# Mutating a minibinder against a GatB/YqeY domain protein

The target was a bacterial GatB/YqeY domain-containing protein, and the sequence used may be just one domain of it. Its binding site was largely helical, with hydrophobic patches flanked by charged side chains.

Target sequence: MVDDIATALKQAQLDRDETKVSTLRLLLSEIKNAEIAKGGELSNEDIISVVQKEIKKRKEAAIGFRSGGREESALKEEAESKVLEVYLPAQMEVDQLTKIIEDTISEACQLALVTGSEKPSLQDMGRIIRLVMDKVKGQADGGTVSLLVKQKLS

Starting binder, 64 residues: QSPYESAEEIFEAFFAAAHTASESGDPAEKEAVRRMFDRLEASGRLSDAEIDVMRDFIDLNINQ

Backbone model:
Amino acid sequence: MVDDIATALKQAQLDRDETKVSTLRLLLSEIKNAEIAKGGELSNEDIISVVQKEIKKRKEAAIGFRSGGREESALKEEAESKVLEVYLPAQMEVDQLTKIIEDTISEACQLALVTGSEKPSLQDMGRIIRLVMDKVKGQADGGTVSLLVKQKLS
Amino acid sequence: QSPYESAEEIFEAFFAAAHTASESGDPAEKEAVRRMFDRLEASGRLSDAEIDVMRDFIDLNINQ
Repeated sequence: MVDDIATALKQAQLDRDETKVSTLRLLLSEIKNAEIAKGGELSNEDIISVVQKEIKKRKEAAIGFRSGGREESALKEEAESKVLEVYLPAQMEVDQLTKIIEDTISEACQLALVTGSEKPSLQDMGRIIRLVMDKVKGQADGGTVSLLVKQKLS
Repeated sequence: QSPYESAEEIFEAFFAAAHTASESGDPAEKEAVRRMFDRLEASGRLSDAEIDVMRDFIDLNINQ
């Protein structure tokens, strides 16, 4: 993945695509920072996490700029976000994610029945979120996962 | 935070506390959850993915 990003940066430089050049340089810098913090080479999952964080920052900045009447700055942030989205795995549709969450809760309910334990409630939200995160492997946003799990346990 | 708590127990305790603060709307409880998150993030005991989902929950349910 890092090689693909570096190749795309070279092509963006040749194309004189300033937005893509600046965005990919920052992404490579943030990947390097994450490598230093980890003390070793990043997995693809680690790189996807960096990409997701960088996208989130830009989407939040775009909302702030737009609410402040700074439309051109908001559009710039959104353009950078789209450059980064290329490096995400295919994201799950809401229906797919919902089914995974329902199946995870159903599995926990079945285990509770077999062990004589109480079925999952909102007090178990953290456990369910963690199990769902393991299943989706970066194909769903954590904010979306936590929101839907909370709704399904309500 | 107990020195005997696993990462799983810490993650679960956070969401229980954050859910309670979100439902009550009590500013003091919300602030306590924010401080808990800051300590947990600084501790290095949780994965980046676990920290990110906790931060997202705070942003959506506590800071709103």

The binder's first helix lay along the target's L122 to R130, while its third reached the target's K56, M133, G143 and K150. All structures were predictions, and every verdict on binding was computed from their interfaces rather than measured. Each round introduced mutations into the baseline, the best design up to that point.

## Round 1: E to D at position 8, F to A at 15, A to L at 49, E to K at 50

Binder E8 formed a salt bridge with target R130, and F15 rested on target G126 and I129. Binder A49 and E50 grazed target M133, with E50 also near R130.

The variant was a far poorer predicted binder, with no reliable placement on the target. Losing the ring at 15 may have left a cavity, though no mutation was tested alone.

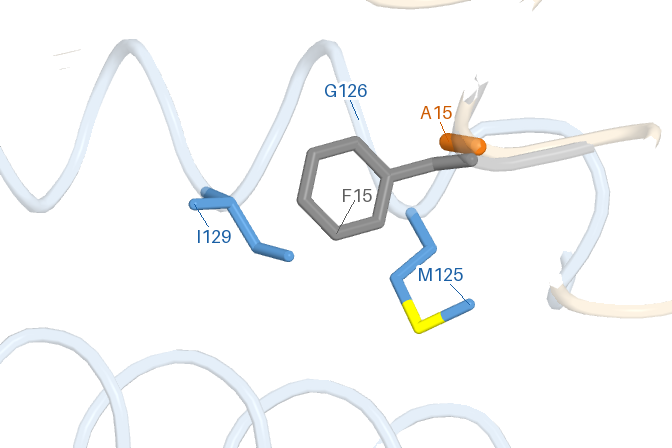
F to A at position 15, overlaid on the baseline pose near target M125, G126 and I129, with the old side chain gray, the new one orange and target residues blue. Dashes in these pictures mark polar contacts in a single prediction; the text counts only contacts that most of the models share.

## Round 2: E to V at position 8, E to L at 12, A to D at 16

Binder E8 paired with target R130, E12 lay against target R127, and A16 had no lasting contact.

The predicted effect was strongly negative, and the binding mode became uncertain. Hydrophobic side chains probably made poor replacements for acids facing arginines.

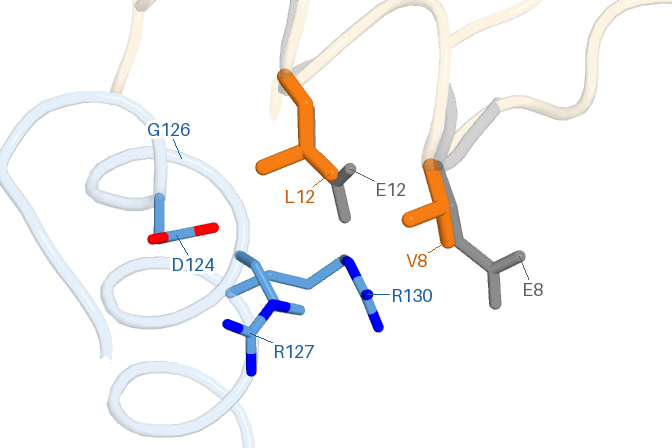
E to V at position 8 and E to L at 12, overlaid on the baseline pose near target R127 and R130.

## Round 3: F to L at position 11, F to L at 15, A to F at 49, N to D at 61

Binder F11 and F15 covered target G126 and I129, with F11 also reaching R130. Binder A49 brushed target M133, and N61 hydrogen-bonded to target K150.

This was a much poorer predicted binder, lacking a trustworthy pose. Glycine leaves the helix surface exposed, and flat rings may cover it better than branched leucines.

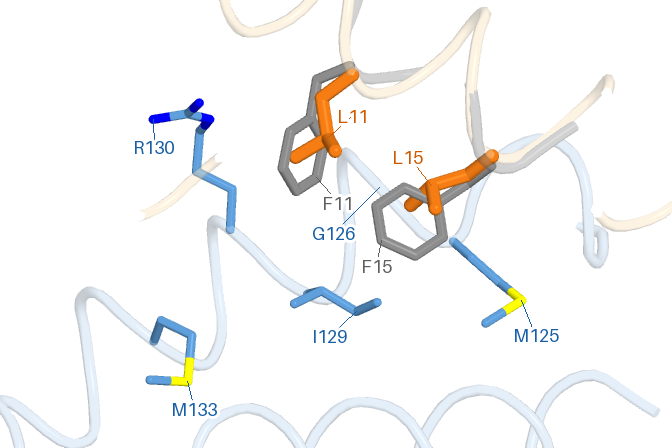
F to L at positions 11 and 15, beside target G126, I129 and R130.

## Round 4: H to G at position 19, L to R at 60

Binder H19 sat against target L122 and M125, and L60 against target G143.

The result was a better predicted binder and became the baseline. Binder R60 stayed on target G143 and added a salt bridge to D141, while G19 made only faint contact. Binder S22 and F57 reached target K150 and E23 met L122, although V53 lost target M133. The new charge pair, the room freed at 19, or both may have helped.

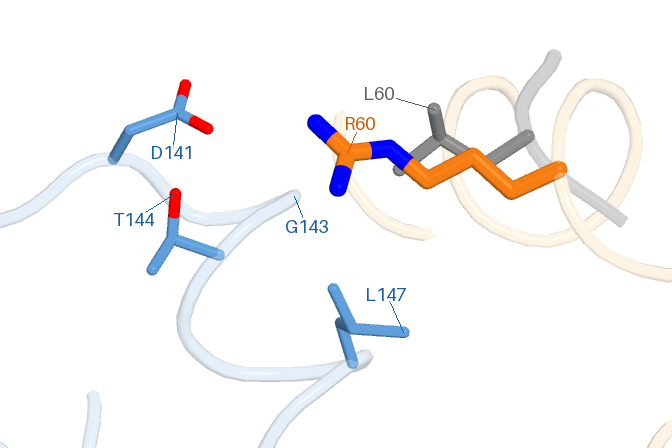
L to R at position 60, beside target D141 and G143.

## Round 5: A to K at position 16, R to M at 60

Binder A16 skimmed target Q123, while R60 contacted target G143 and paired with D141.

The predicted effect was negative. Binder K16 settled against target Q123, and M60 against target G143 and L147. The added packing apparently did not make up for the lost salt bridge.

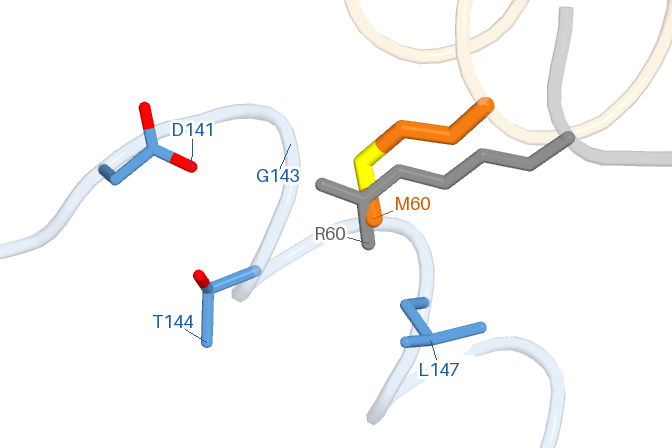
R to M at position 60, beside target D141, G143 and L147.

## Round 6: E to D at position 12, T to I at 20, D to F at 48

Binder E12 now lay on target G126 and R127 and paired with R130. Binder T20 had no consistent partner, and D48 grazed target K53.

The predicted effect was positive, and all three mutations were carried forward. Binder D12 kept the salt bridge and gained a hydrogen bond to the backbone of target R127. Binder F48 nestled against target A34, K38 and D46, while I20 only brushed target L122. The hydrogen bond and the wider interface were both plausible contributors.

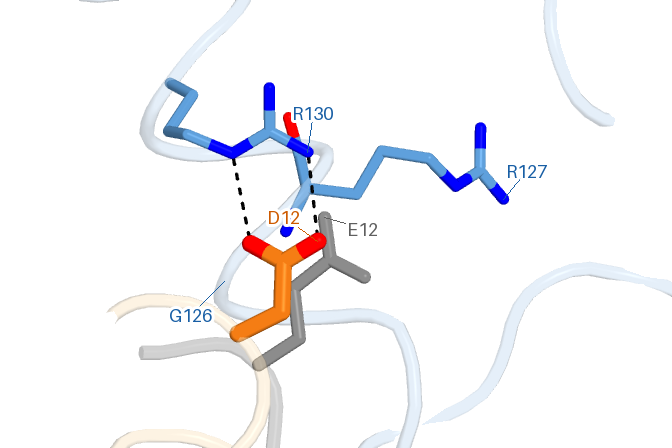
E to D at position 12, beside target G126, R127 and R130.

## Round 7: D to E at position 12, D to E at 56

Binder D12 and D56 paired with target R130 and K56 and hydrogen-bonded to the backbones of target R127 and G143, respectively.

Lengthening these acids gave a poorer predicted binder. The salt bridges survived, and binder D52 also paired with target K56, but the backbone hydrogen bonds vanished. Those bonds demand precise geometry, which an extra methylene probably upset.

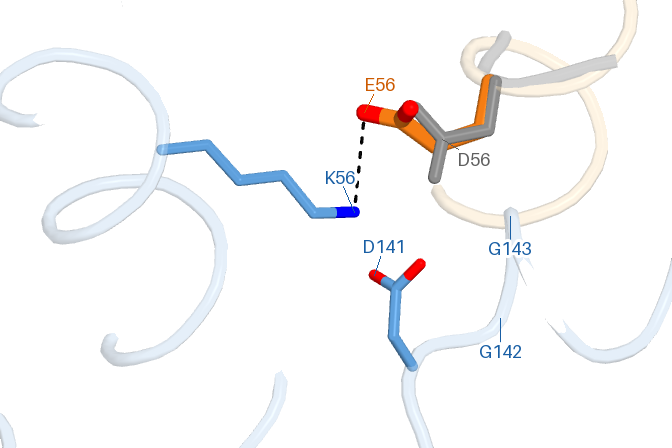
D to E at position 56, beside target K56, D141 and G143.

## Round 8: D to Q at position 52, F to W at 57

Binder D52 lightly touched target S49 and K53, and F57 lay against target M125 and K150.

The predicted effect was large and negative. Binder W57 kept those partners and added target S146, while Q52 grazed target K53 and K56. The contacts did not explain so large a drop.

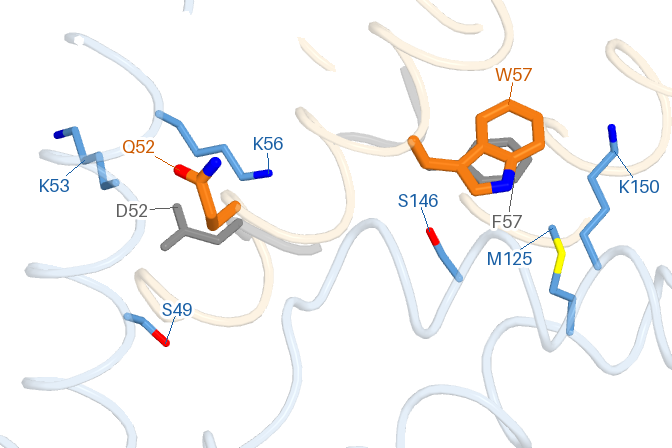
D to Q at position 52 and F to W at 57, beside target K53, M125 and K150.

## Round 9: A to V at position 16, E to D at 23, D to H at 56, R to K at 60

Binder A16 skimmed target Q123, and E23 leaned on target L122. Binder D56 and R60 flanked target G143, pairing with target K56 and D141 respectively.

A far poorer predicted binder resulted, with no dependable pose. Removing the acid at 56 may have contributed, and lysine lacks arginine's broad hydrogen-bonding group.

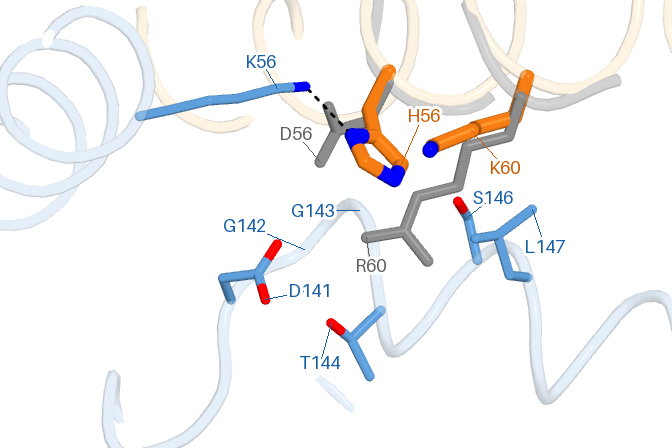
D to H at position 56 and R to K at 60, beside target K56, D141 and G143.

## Round 10: F to R at position 15, E to L at 23

Binder F15 covered target M125, G126 and I129, and E23 contacted target L122.

The predicted effect was sharply negative, leaving the binder's placement unresolved. Arginine would bring positive charge onto a hydrophobic patch already bordered by arginines, a likely mismatch.

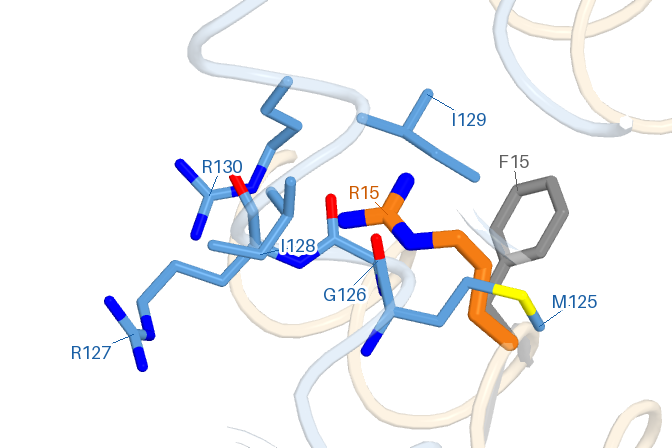
F to R at position 15, overlaid on the baseline pose near target M125, G126 and I129.

## Round 11: F to Y at position 11, F to L at 15, A to K at 16, R to H at 60

Binder F11 and F15 shared target G126 and I129, A16 grazed target Q123, and R60 paired with target D141.

This variant was a much poorer predicted binder and could not be placed reliably. Tyrosine's hydroxyl might not suit the patch, but the changes at 15 and 60 were equally suspect.

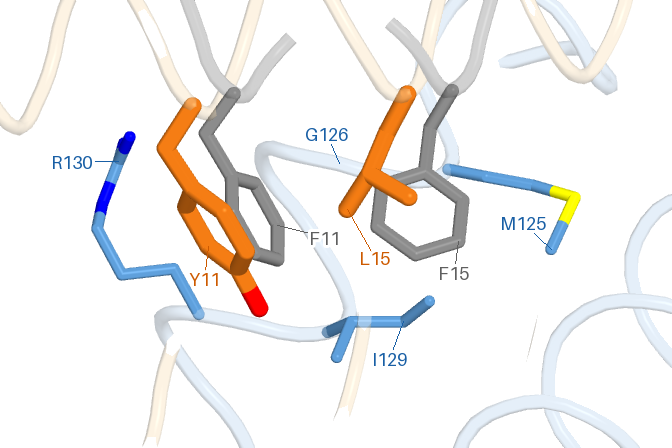
F to Y at position 11 and F to L at 15, beside target G126 and I129.

## Round 12: F to E at position 11, F to L at 57, N to L at 61

Binder F11 rested on target G126, I129 and R130. Binder F57 and N61 met target K150, with F57 also on M125.

The predicted effect was heavily negative, and no convincing complex emerged. Glutamate could in principle pair with target R130, but probably could not replace a ring's hydrophobic packing.

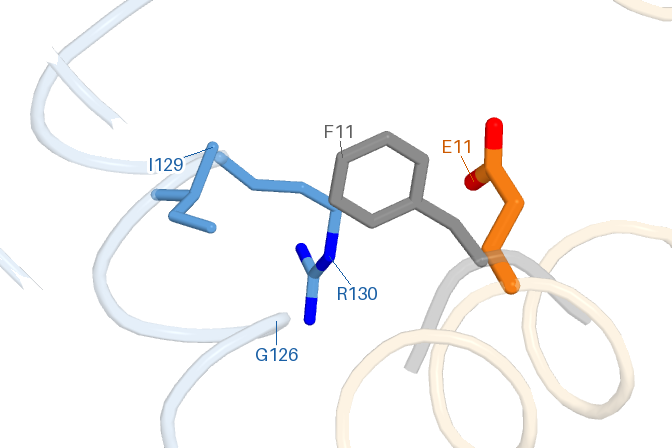
F to E at position 11, overlaid on the baseline pose near target G126, I129 and R130.

## Round 13: G to V at position 19, F to D at 48, A to E at 49, R to L at 60

Binder G19 was in faint contact with target L122 and M125, and A49 with target S49. Binder F48 lay on target A34, K38 and D46, and R60 paired with target D141.

The variant was a poorer predicted binder. Binder V19 pressed on target L122 and M125, D48 paired with target K53, and E49 reached target M133. However, binder L60 had no steady partner and F57 lost target K150. These losses, with that of the ring at 48, seemingly outweighed the gains.

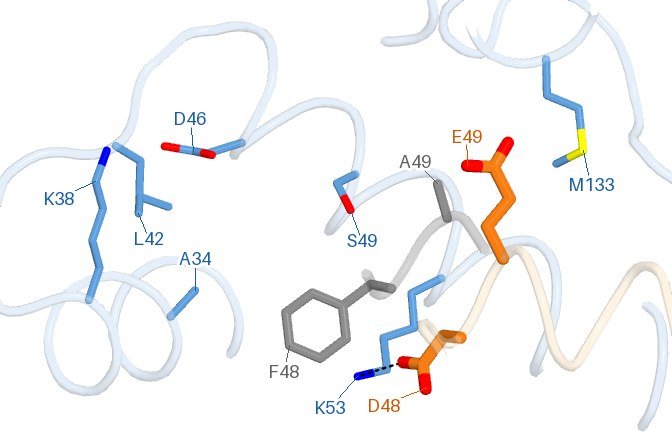
F to D at position 48 and A to E at 49, beside target K38, D46, K53 and M133.

## Round 14: G to A at position 19, F to H at 48, F to L at 57

Binder G19 grazed target L122 and M125, F48 contacted target A34, K38 and D46, and F57 lay on target M125 and K150.

The predicted effect was strongly negative, with no credible pose. Giving up both phenylalanines may have removed too much hydrophobic surface.

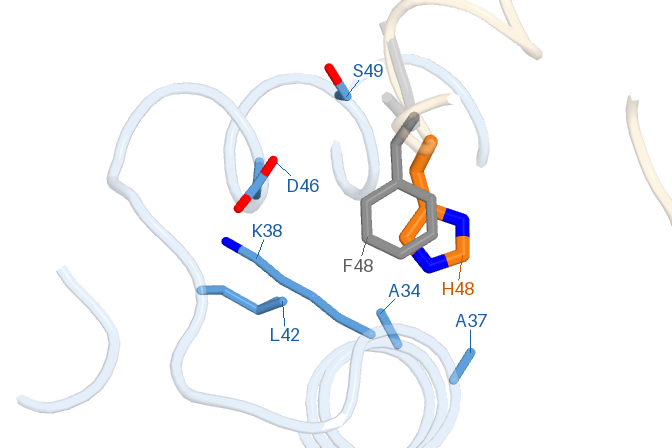
F to H at position 48, overlaid on the baseline pose near target A34, K38 and D46.

## Round 15: E to D at position 8, D to V at 12

Both binder acids paired with target R130, and D12 also hydrogen-bonded to the backbone of target R127.

This gave a far poorer predicted binder. Binder D8 kept its salt bridge, but V12 merely lay against target R127. Binder F48 lost target K38 and D46, and R60 slipped off target G143. New salt bridges from binder E50 and D52 did not compensate, suggesting that D12 had helped hold the whole binder in register.

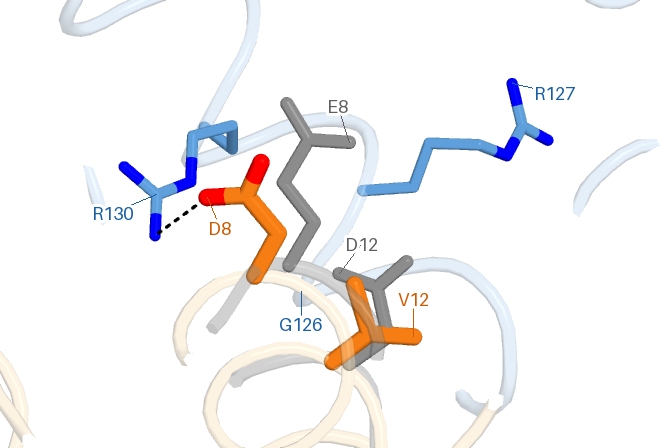
E to D at position 8 and D to V at 12, beside target R127 and R130.

## Round 16: E to A at position 23, F to N at 57

Binder E23 leaned on target L122, and F57 on target M125 and K150.

The predicted effect was again large and negative, and the pose was uncertain. Small, polar asparagine was probably ill suited to covering methionine and lysine's aliphatic stem.

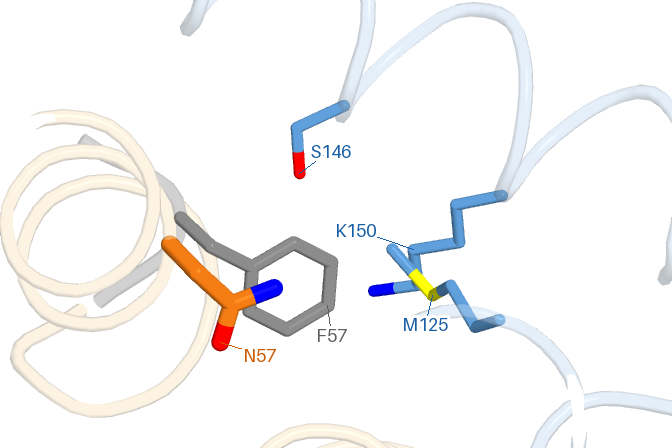
F to N at position 57, beside target M125, S146 and K150.

## Round 17: I to A at position 10, S to E at 47, A to Y at 49, V to M at 53

Binder I10 and S47 had no stable target contacts, A49 brushed target S49, and V53 sat on target G142.

The variant was a better predicted binder and became the baseline. Binder E47 paired with target K38, despite nearby D46. Binder Y49 lay on target E45 and D46, and the backbones of F48 and Y49 hydrogen-bonded to D46. Binder M53 spanned target M133 and G142, while A10 stayed clear. Binder E23 gained a hydrogen bond to target S154, but D56 lost its salt bridge and its packing on target G143. Broader coverage likely outweighed those losses.

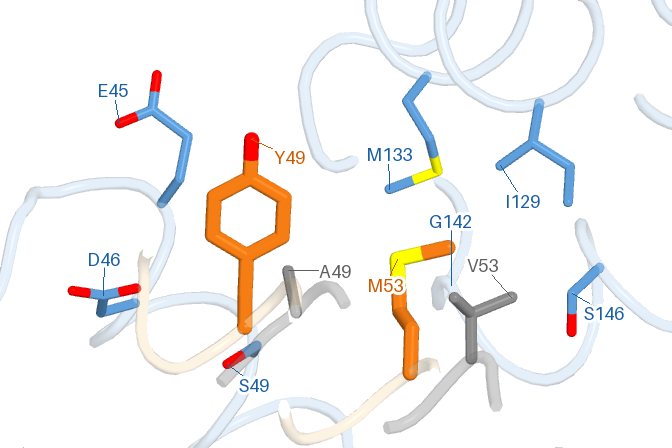
A to Y at position 49 and V to M at 53, beside target E45, D46, M133 and G142.

## Round 18: D to A at position 12, F to H at 48

Binder D12 engaged target R127 and R130, and F48 lay on target A34, D46 and V50.

The predicted effect was negative. Binder A12 only grazed target G126 and R127. Binder H48 kept the backbone hydrogen bond to target D46 but lost V50, and binder F11, D52 and R60 also lost contacts. The missing acid and the more polar ring may each have loosened the fit.

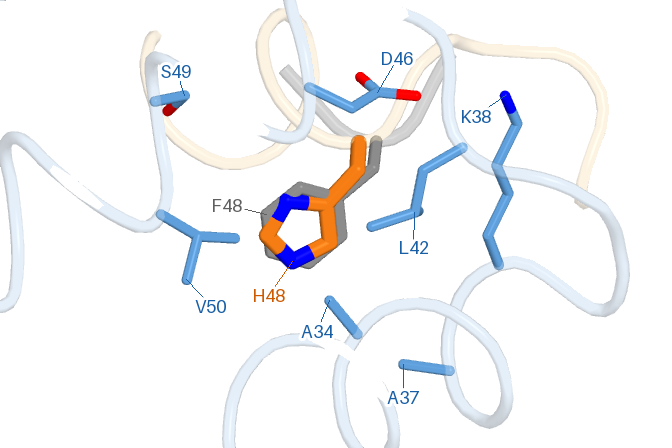
F to H at position 48, beside target A34, D46 and V50.

## Round 19: G to W at position 19, F to L at 57

Binder G19 skimmed target L122 and M125, while F57 lay against target M125 and K150.

This was a far poorer predicted binder. Binder W19 took over target M125 and K150, L57 had no lasting contact, and binder S22 and E23 lost their partners. The bulky indole may have pushed that end of the helix away.

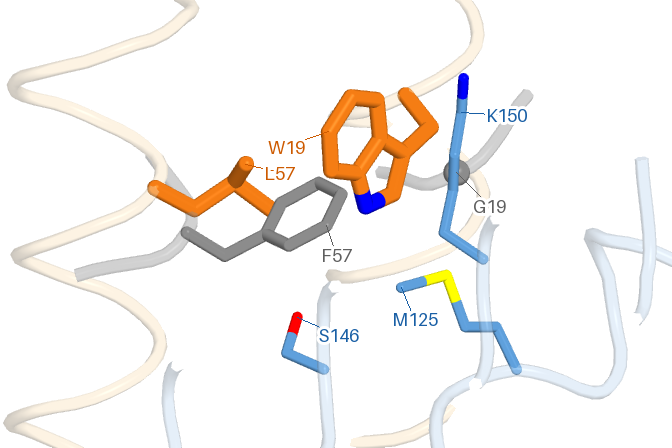
G to W at position 19 and F to L at 57, beside target M125 and K150.

## The final design and what the target wants

The best design came from round 17 and combined the mutations of rounds 4, 6 and 17. It was a far better predicted binder than the start, with a confidently modelled interface.

Final sequence: QSPYESAEEAFDAFFAAAGIASESGDPAEKEAVRRMFDRLEASGRLEFYEIDMMRDFIDRNINQ

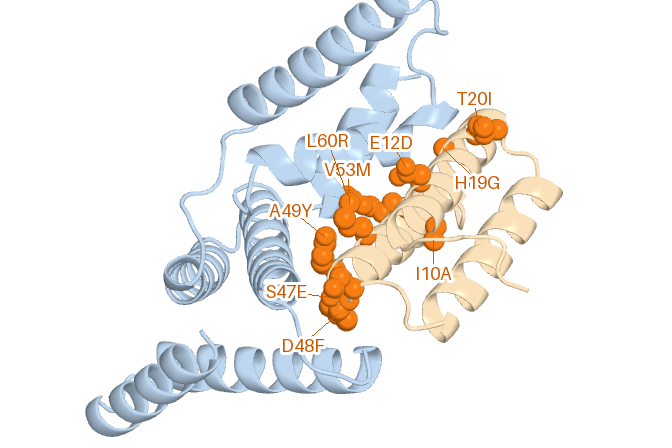
The final complex, with the target pale blue, the binder pale orange and side chains that differ from the start as orange spheres.

Because mutations came in groups, preferences at single positions remain inferences. The predictions favored phenylalanines at binder positions 11, 15 and 57, covering target M125, G126, I129 and K150. They favored acids facing target R130: glutamate at 8, and at 12 the shorter aspartate, which also bonded to the backbone of target R127.

Glycine at binder position 19 appeared to leave room for S22 and E23 to reach target K150. Binder E47, F48 and Y49 extended the interface around target K38 and D46, and M53 covered target M133. Arginine was preferred at binder position 60, although it finished hydrogen-bonded to the backbone of target G143 rather than paired with D141.

The predictions argued against replacing the interface phenylalanines, putting nonpolar residues at 12, adding bulk at 19, or exchanging the binder's D56 or R60, even for chemically similar residues.